Interviewer: Which surface does the binder cover on this MmcB-related DNA repair protein from Alphaproteobacteria?

Designer: Mostly a stretch of strands and loops near the end of the target chain, with helical residues alongside. The structures and binding we discuss come from computer prediction, and none of it has been measured.

Interviewer: The target sequence is: MSATPLLTLSLSPVDGPRPETTRRITRGVARLMVDLGHAPLVEVALPNGRRADVMALGPRGEIVICEVKSSLEDYRCDRKWGDYAPFCDRFYFAVSTGFPHTVLPDEVGLIVADDFGGAILRDSGPQPLAPARRKALTIAFARLAAFRRPF

The starting minibinder, our first parent sequence, is: SEEIERTFMKYVRLFLAFKYGMQNPGSKPSSVVIDGEKFVFSGETTLEELLKALERDEKLSKKLRKLLEEAQ

In silico complex, binder last:
Amino acid sequence: MSATPLLTLSLSPVDGPRPETTRRITRGVARLMVDLGHAPLVEVALPNGRRADVMALGPRGEIVICEVKSSLEDYRCDRKWGDYAPFCDRFYFAVSTGFPHTVLPDEVGLIVADDFGGAILRDSGPQPLAPARRKALTIAFARLAAFRRPF
Amino acid sequence: SEEIERTFMKYVRLFLAFKYGMQNPGSKPSSVVIDGEKFVFSGETTLEELLKALERDEKLSKKLRKLLEEAQ
């Protein structure tokens, strides 16, 4: 299964450099998710071949995906962010405090984040996952989380 | 220092949430969570709470007050 390679160091900083801006926003989003009671994972491979920047599991099984956009060009070049919809109940773009957020689509949630934390500026109306898909994604999330942590 | 920077960014995020809610009333959430603290968007009380929290640092408070005035 695809989760096993992630346990073996596939998420090491030495395996894949990320822009510093993306790392800072991701850290802030993850801290926000924790503040909301959600358990976050970063760089989660999905069955459709996409990789979610942040995927978080809520205490009652809500699944949230946050896609980090480090620049306007980063946003403009990604025409496939809609492909995350089948894998979450809520979807957010996450951007820096200086990002021109008005260019982002209104139907997507909006998070602003920095190295210390984040805030939801626009909530994402839920698109509830089908029960079978929620069960499968919850199991995959739990297995990935467990394999990433030795013991 | 990092403590001052952390506090400043906390209030920048709160300011942006207020600014966004004022500019987009149909899509604003009823509250926002900043560093584990919930702020409810109702009346003048939330703005007063923000300004009260900033009183201990006059330079930061003045800078954020200017930013909040620009959002109105």
């Amino acid at each position: 299964m695809s989760a096993t390679p992630l346990l073996t160091l596939s998420l090491s900083p030495v395996d894949g450099p990320r822009p510093e801006t993306t790392r800072r926003i991701t850290r802030g989003v993850a801290r926000l998710m924790v503040d909301l009671g959600h358990a976050p994972l970063v760089e989660v491979a999905l069955p459709n071949g996409r990789r979610a920047d942040v995927m978080a599991l809520g205490p009652r099984g809500e699944i949230v995906i946050c896609e980090v956009k480090s620049s306007l060009e980063d946003y403009r070049c990604d025409r496939k962010w809609g492909d995350y919809a089948p894998f979450c109940d809520r979807f957010y773009f996450a951007v820096s405090t200086g990002f021109p957020h008005t260019v982002l689509p209104d139907e997507v949630g909006l998070i602003v984040a920095d190295d210390f934390g984040g805030a939801i500026l626009r909530d994402s109306g839920p698109q509830p996952l089908a029960p079978a898909r929620r069960k499968a994604l919850t199991i995959a999330f739990a297995r990935l989380a467990a394999f990433r942590r030795p013991f | 220092s990092e403590e001052i920077e952390r506090t400043f960014m906390k209030y920048v995020r709160l300011f942006l949430a207020f600014k966004y809610g004022m500019q987009n009333p149909g899509s604003k959430p009823s509250s926002v969570v900043i560093d584990g603290e919930k702020f409810v968007f109702s009346g003048e009380t939330t703005l007063e709470e923000l300004l009260k929290a900033l009183e201990r640092d006059e330079k930061l408070s003045k800078k954020l007050r200017k930013l909040l005035e620009e959002a109105q």

How do they meet?

Designer: The binder's first helix runs across target F116, D114 and T97, with its Y20 reaching target H101, L121 and R122. Its first strand lies against target L36 and A119.

Interviewer: What does R13→Y + K52→A do?

Designer: That mutant is predicted to bind more tightly and becomes the parent sequence. Arginine in the first helix forms a salt bridge with target D114. Tyrosine hydrogen-bonds to D114 instead, and to the backbone of target G117, while still covering target G118. Glycines leave room for a flat ring, which may explain the gain. The binder's P29 and S30 also gain hydrogen bonds to the target backbone. Position 52, in the second helix, has no steady contact, but its effect isn't separated out.

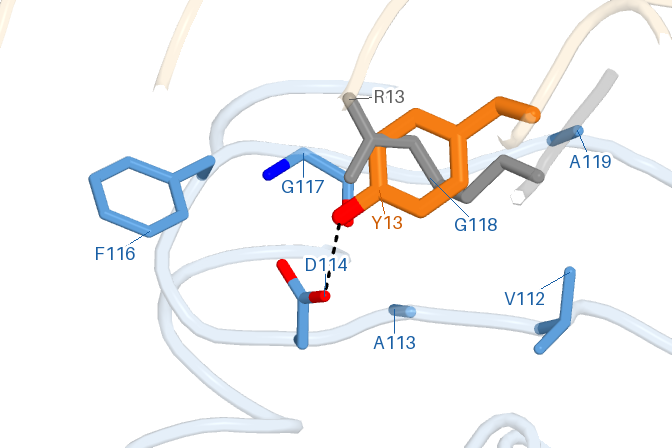
R13→Y near target D114, G117 and G118, with the old side chain gray, the new one orange and target residues blue. Only one of the repeated predictions is pictured each time, with dashes for its possible hydrogen bonds; the text goes by what most predictions agree on, which may be fewer bonds.

Interviewer: And M9→W + K28→Y + V33→W?

Designer: It is predicted to bind far more weakly, with no reliable placement on the target. In the parent, helical M9 meets target F116, loop residue K28 meets target D123 and G125, and strand residue V33 meets target D35 and L36. The bulky rings may not fit, though I can't single one out.

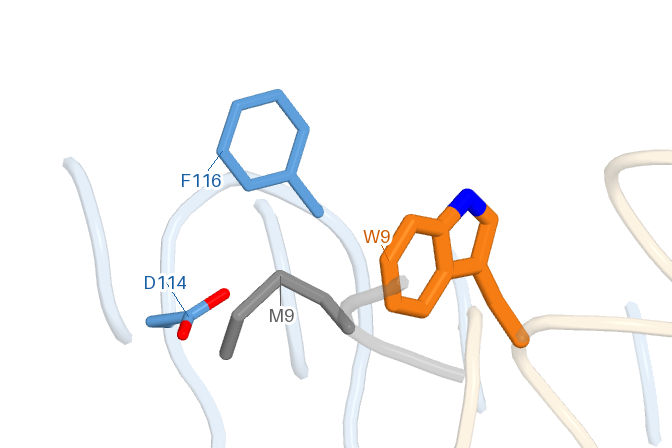
M9→W laid onto the parent's pose, beside target D114 and F116.

Interviewer: How about G26→K + S31→I?

Designer: Tighter binding is predicted, so both substitutions carry forward. Position 31, in the first strand, already has a backbone hydrogen bond with target I120. Isoleucine keeps it and adds nonpolar contact with that residue. Its branched side chain also suits a strand, making it the likelier contributor, since loop position 26 has no lasting contact either way.

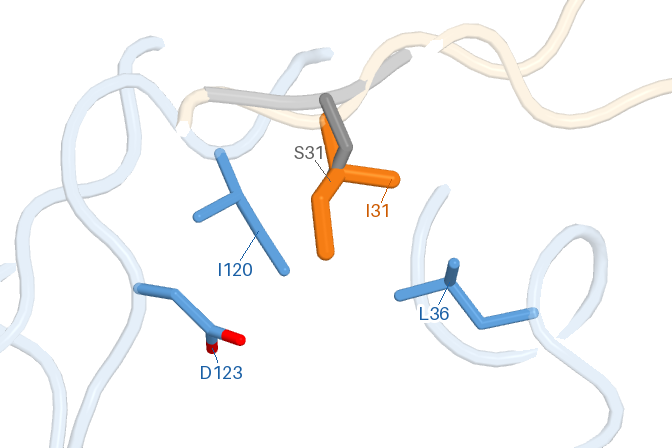
S31→I beside target L36, I120 and D123.

Interviewer: What happens with E5→K + A17→T?

Designer: This one is expected to bind more weakly, and the parent stays. Both sit in the first helix. Lysine meets target F116 as glutamate does, while threonine brushes target A119 and I120 as well as the L121 that alanine grazes. Those contacts don't explain the loss, although threonine's lower helix preference might contribute.

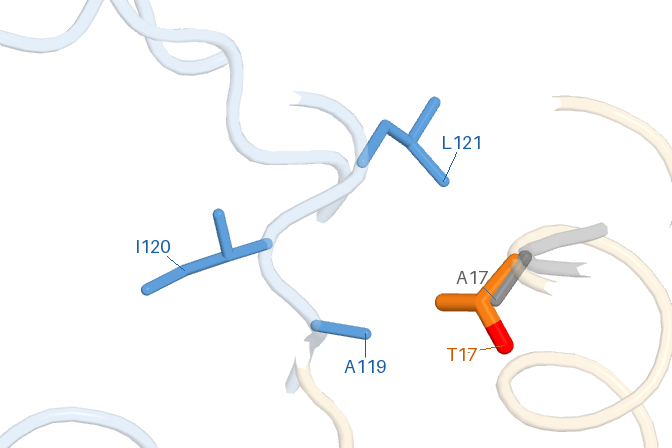
A17→T near target A119, I120 and L121.

Interviewer: What about Y13→T + L16→N?

Designer: Predicted binding is much weaker, and the binder's position becomes uncertain. The parent's Y13 spans target D114 and G117 to A119, and L16 rests against target T97. Smaller polar residues probably leave that surface poorly covered, and neither favors a helix.

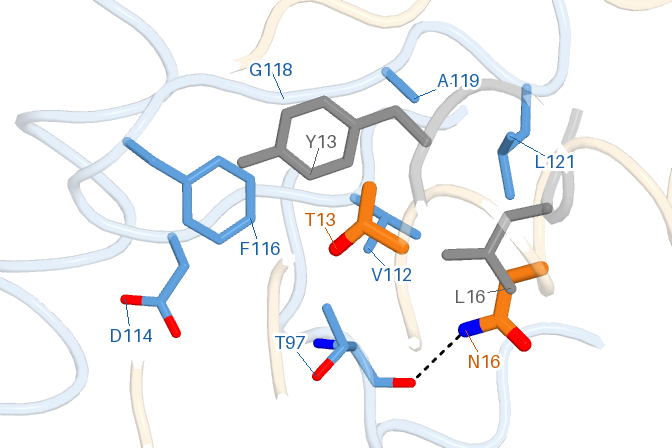
Y13→T + L16→N near target T97, D114, G118 and A119.

Interviewer: And E5→D + K38→Q?

Designer: Predicted binding is essentially unchanged, so the parent remains. Aspartate still meets target F116, and glutamine, in the second strand, grazes target L36 just as lysine does. Neither the length at 5 nor the charge at 38 seems critical.

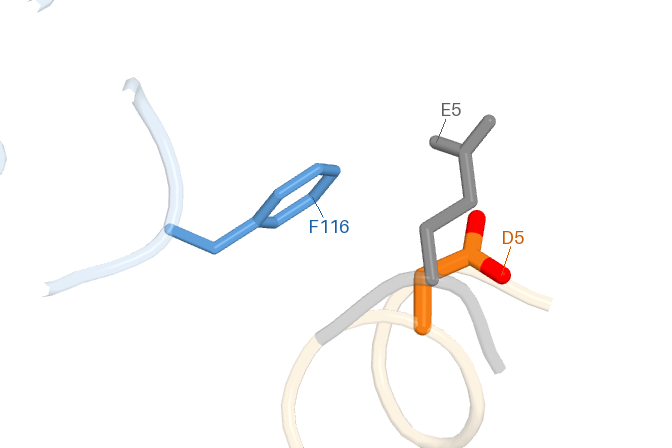
E5→D beside target F116.

Interviewer: Where does I31→S + K38→G lead?

Designer: To far weaker predicted binding, without a trustworthy arrangement of the two chains. Serine removes the nonpolar side chain facing target I120, but earlier parents are placed on the target with serine there. So I also suspect the glycine: K38 hardly touches target L36, yet glycine's flexibility could loosen the binder's strand.

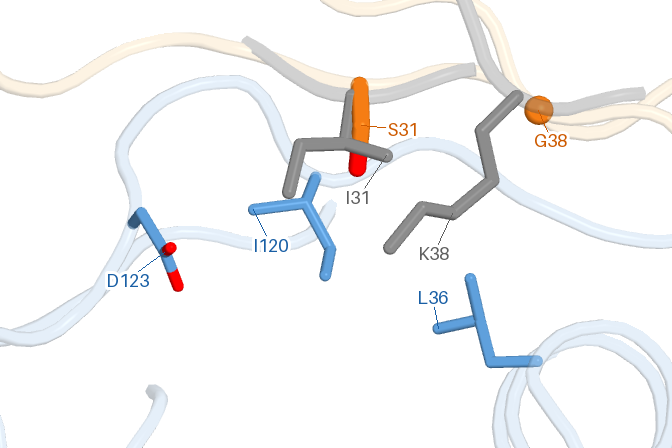
I31→S + K38→G near target L36, I120 and D123.

Interviewer: What of Y13→I + I31→R?

Designer: The pair is predicted to bind more weakly. Isoleucine at 13 touches target T97, A113, F116 and G118, but cannot make tyrosine's hydrogen bonds to target D114 and G117. Arginine keeps the backbone bond to target I120 and trades nonpolar contact there for a salt bridge with target D123. The binder's Y20 also loses its hydrogen bond to target R122. The new charge pairing apparently doesn't compensate.

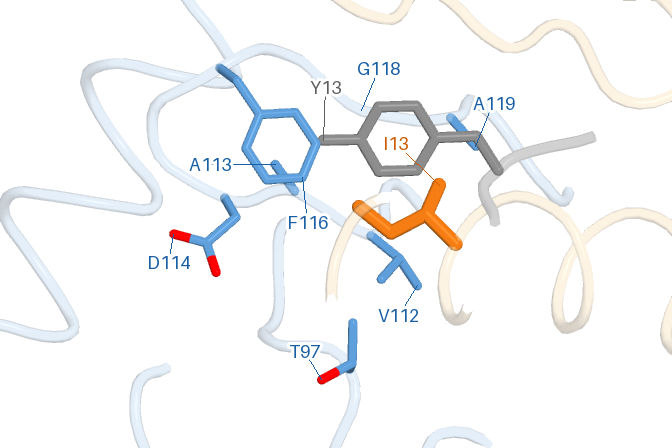
Y13→I among target T97, A113, D114, F116 and G118.

Interviewer: And Y13→S + S30→W + I31→N?

Designer: This mutant is predicted to bind much more weakly, and no dependable binding position emerges. It removes the ring over the target's glycines and the nonpolar group beside target I120. It also puts a large ring where S30 hydrogen-bonds to the backbone of target L121. Any of these could be responsible.

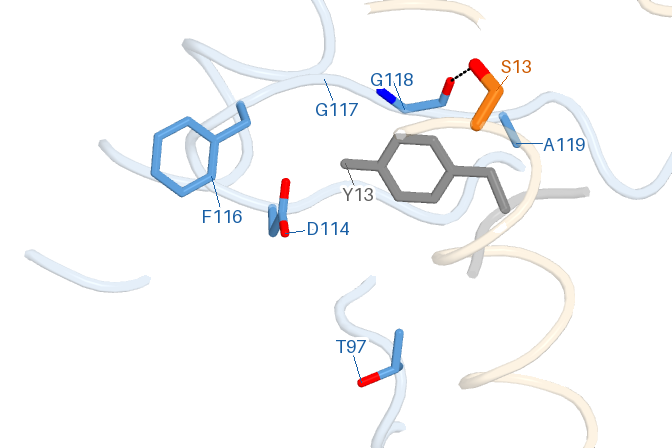
Y13→S near target D114, G117, G118 and A119.

Interviewer: How does Y11→F + M22→K fare?

Designer: It is predicted to bind more tightly and takes over as the parent sequence. Neither helical position has a steady target contact, before or after. The binder's Y13 gains contact with target T97, V112 and A113, while losing some with D114. The helix may sit a little differently, but the contacts give no direct explanation.

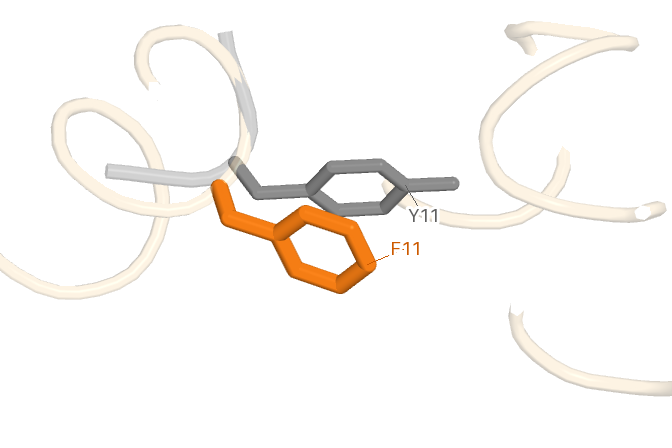
Y11→F, with no target residue near enough to be drawn.

Interviewer: What about E2→P + L16→F + Y20→H?

Designer: Much weaker binding is predicted. Proline at the start of the helix only skims target F116, which glutamate lies against, and phenylalanine keeps leucine's contact with target T97. Histidine at 20 hydrogen-bonds to the backbone of target L121, but loses tyrosine's contacts with target H101 and R122. The shorter ring may not span that patch, though the other substitutions could share the blame.

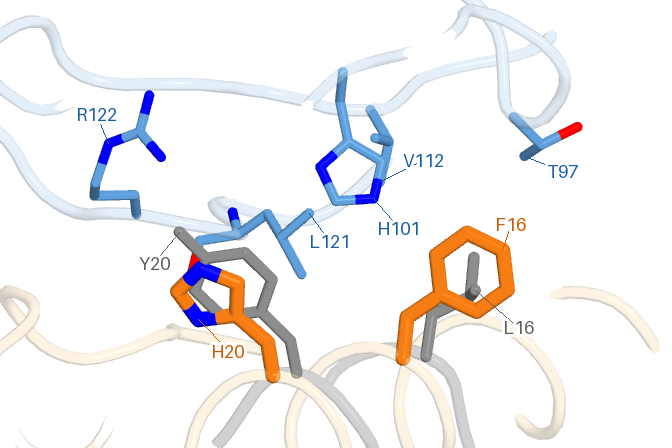
Y20→H + L16→F near target T97, H101, L121 and R122.

Interviewer: And Q23→E + K28→N + D57→L?

Designer: The mutant is expected to bind more tightly, and it becomes the parent sequence. In the loop, lysine lies against target D123 and G125, whereas asparagine hydrogen-bonds to the D123 backbone. The binder's N24 also gains a hydrogen bond to the backbone of target L121. Short amide side chains may hold this loop well against exposed backbone, although Y13 loses its bond to target G117. Helical positions 23 and 57 make no steady contact but could act through the fold.

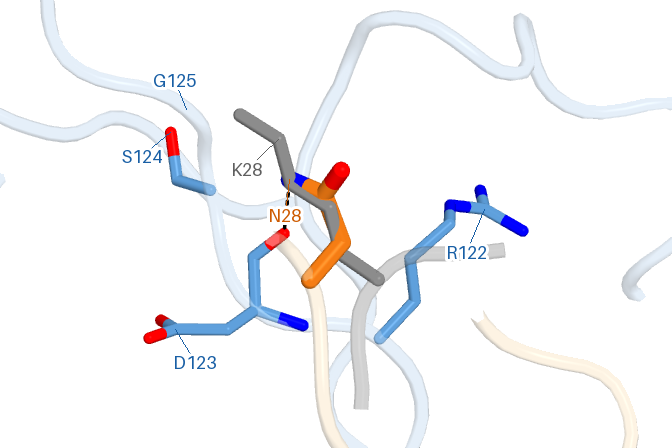
K28→N beside target R122, D123, S124 and G125.

Interviewer: What comes of Y13→L + S30→I?

Designer: It is predicted to bind far more weakly, and the binder shifts. Leucine reaches only target V112 and G118, giving up most of tyrosine's footprint and its hydrogen bonds to target D114. The binder's E2, E5 and R6 leave target F116, and R6 approaches the like charge of target R24. Isoleucine at 30 still meets target L121, so I suspect mainly the missing tyrosine.

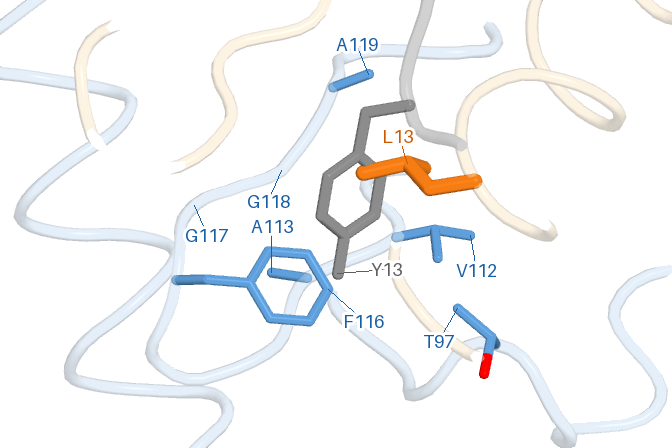
Y13→L among target T97, V112, A113, G117, G118 and A119.

Interviewer: How about A17→F + G21→L?

Designer: Here the prediction is weaker binding. Both original helix residues just graze target L121. Phenylalanine makes fuller contact with target A119, I120 and L121, while leucine has no stable contact. Meanwhile the binder's M9 loses target F116, and its Y13 loses contact with target A113 and D114. The added bulk may push the helix out of its seat.

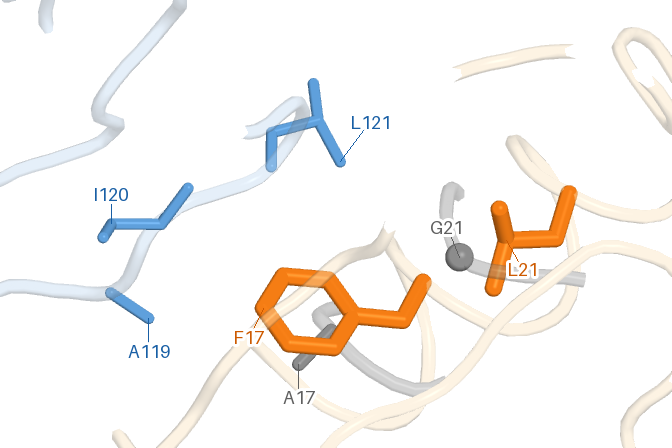
A17→F + G21→L near target A119, I120 and L121.

Interviewer: And N24→F + K38→Y?

Designer: That combination is predicted to bind more weakly. Phenylalanine lies against target L121 and R122, but cannot make asparagine's hydrogen bond to the L121 backbone, and the binder's Y20 loses contact with L121. Tyrosine at 38 meets target L36 and hydrogen-bonds to the backbone of target D35. Those gains seem not to offset the disruption around the loop.

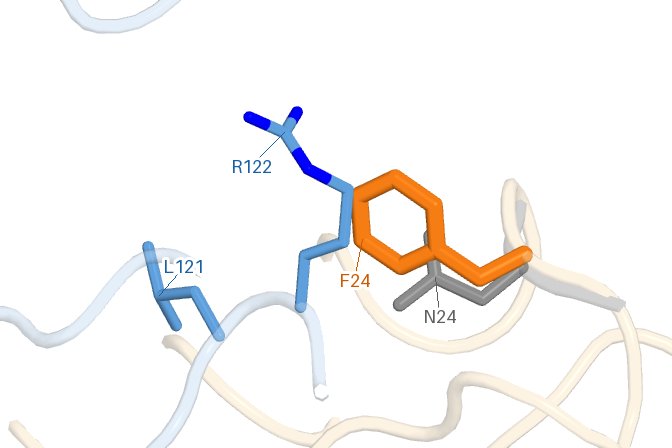
N24→F beside target L121 and R122.

Interviewer: What does S30→E + V32→L do?

Designer: Predicted binding becomes far weaker. Glutamate still meets target L121, but leucine only brushes target A119, where valine sits snugly. The binder's N24 loses its bond to the L121 backbone, and its P29 loses some contact with target D123. Longer side chains may unsettle the strand, and glutamate brings negative charge to a nonpolar neighbor.

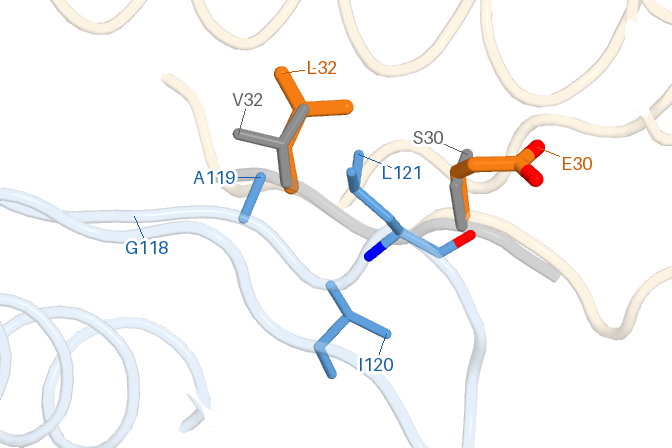
S30→E + V32→L near target G118, A119, I120 and L121.

Interviewer: Which design comes out best overall?

Designer: The one carrying Y11→F + R13→Y + M22→K + Q23→E + G26→K + K28→N + S31→I + K52→A + D57→L. It has a confidently modelled interface and is predicted to bind far more tightly than the start.

Its sequence is: SEEIERTFMKFVYLFLAFKYGKENPKSNPSIVVIDGEKFVFSGETTLEELLAALERLEKLSKKLRKLLEEAQ

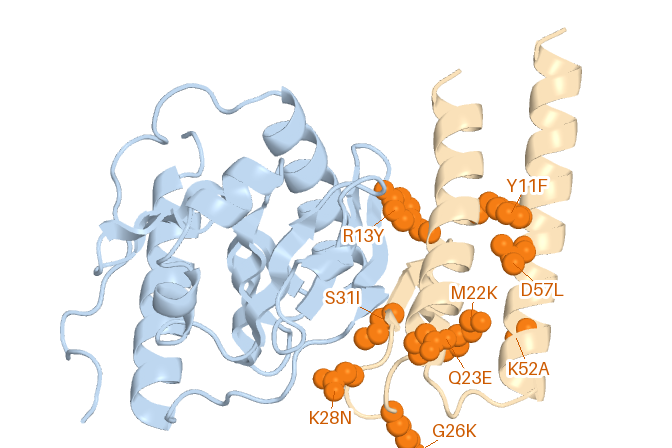
The final complex, with the target pale blue, the binder pale orange and side chains that differ from the start as orange spheres.

Interviewer: So what does this target want from a binder?

Designer: The predictions favor a helix and a strand working together. On the helix, tyrosine at 13 covers the target's G117 and G118 and hydrogen-bonds to its D114. Tyrosine at 20 reaches target H101 and L121, while positions 2, 5, 6 and 9 gather around target F116. In the loop, asparagines at 24 and 28 bond to the backbone of target L121 and D123. On the strand, the favored pattern is small serine at 30, isoleucine at 31 paired with target I120, and valines at 32 and 33 against target A119 and L36.

The predictions disfavor mutants that replace either tyrosine, enlarge 17 and 21, add bulk at 9, 24, 30, 32 or 33, or put glycine at 38. Because every mutant combines substitutions, those preferences for individual positions remain inferences.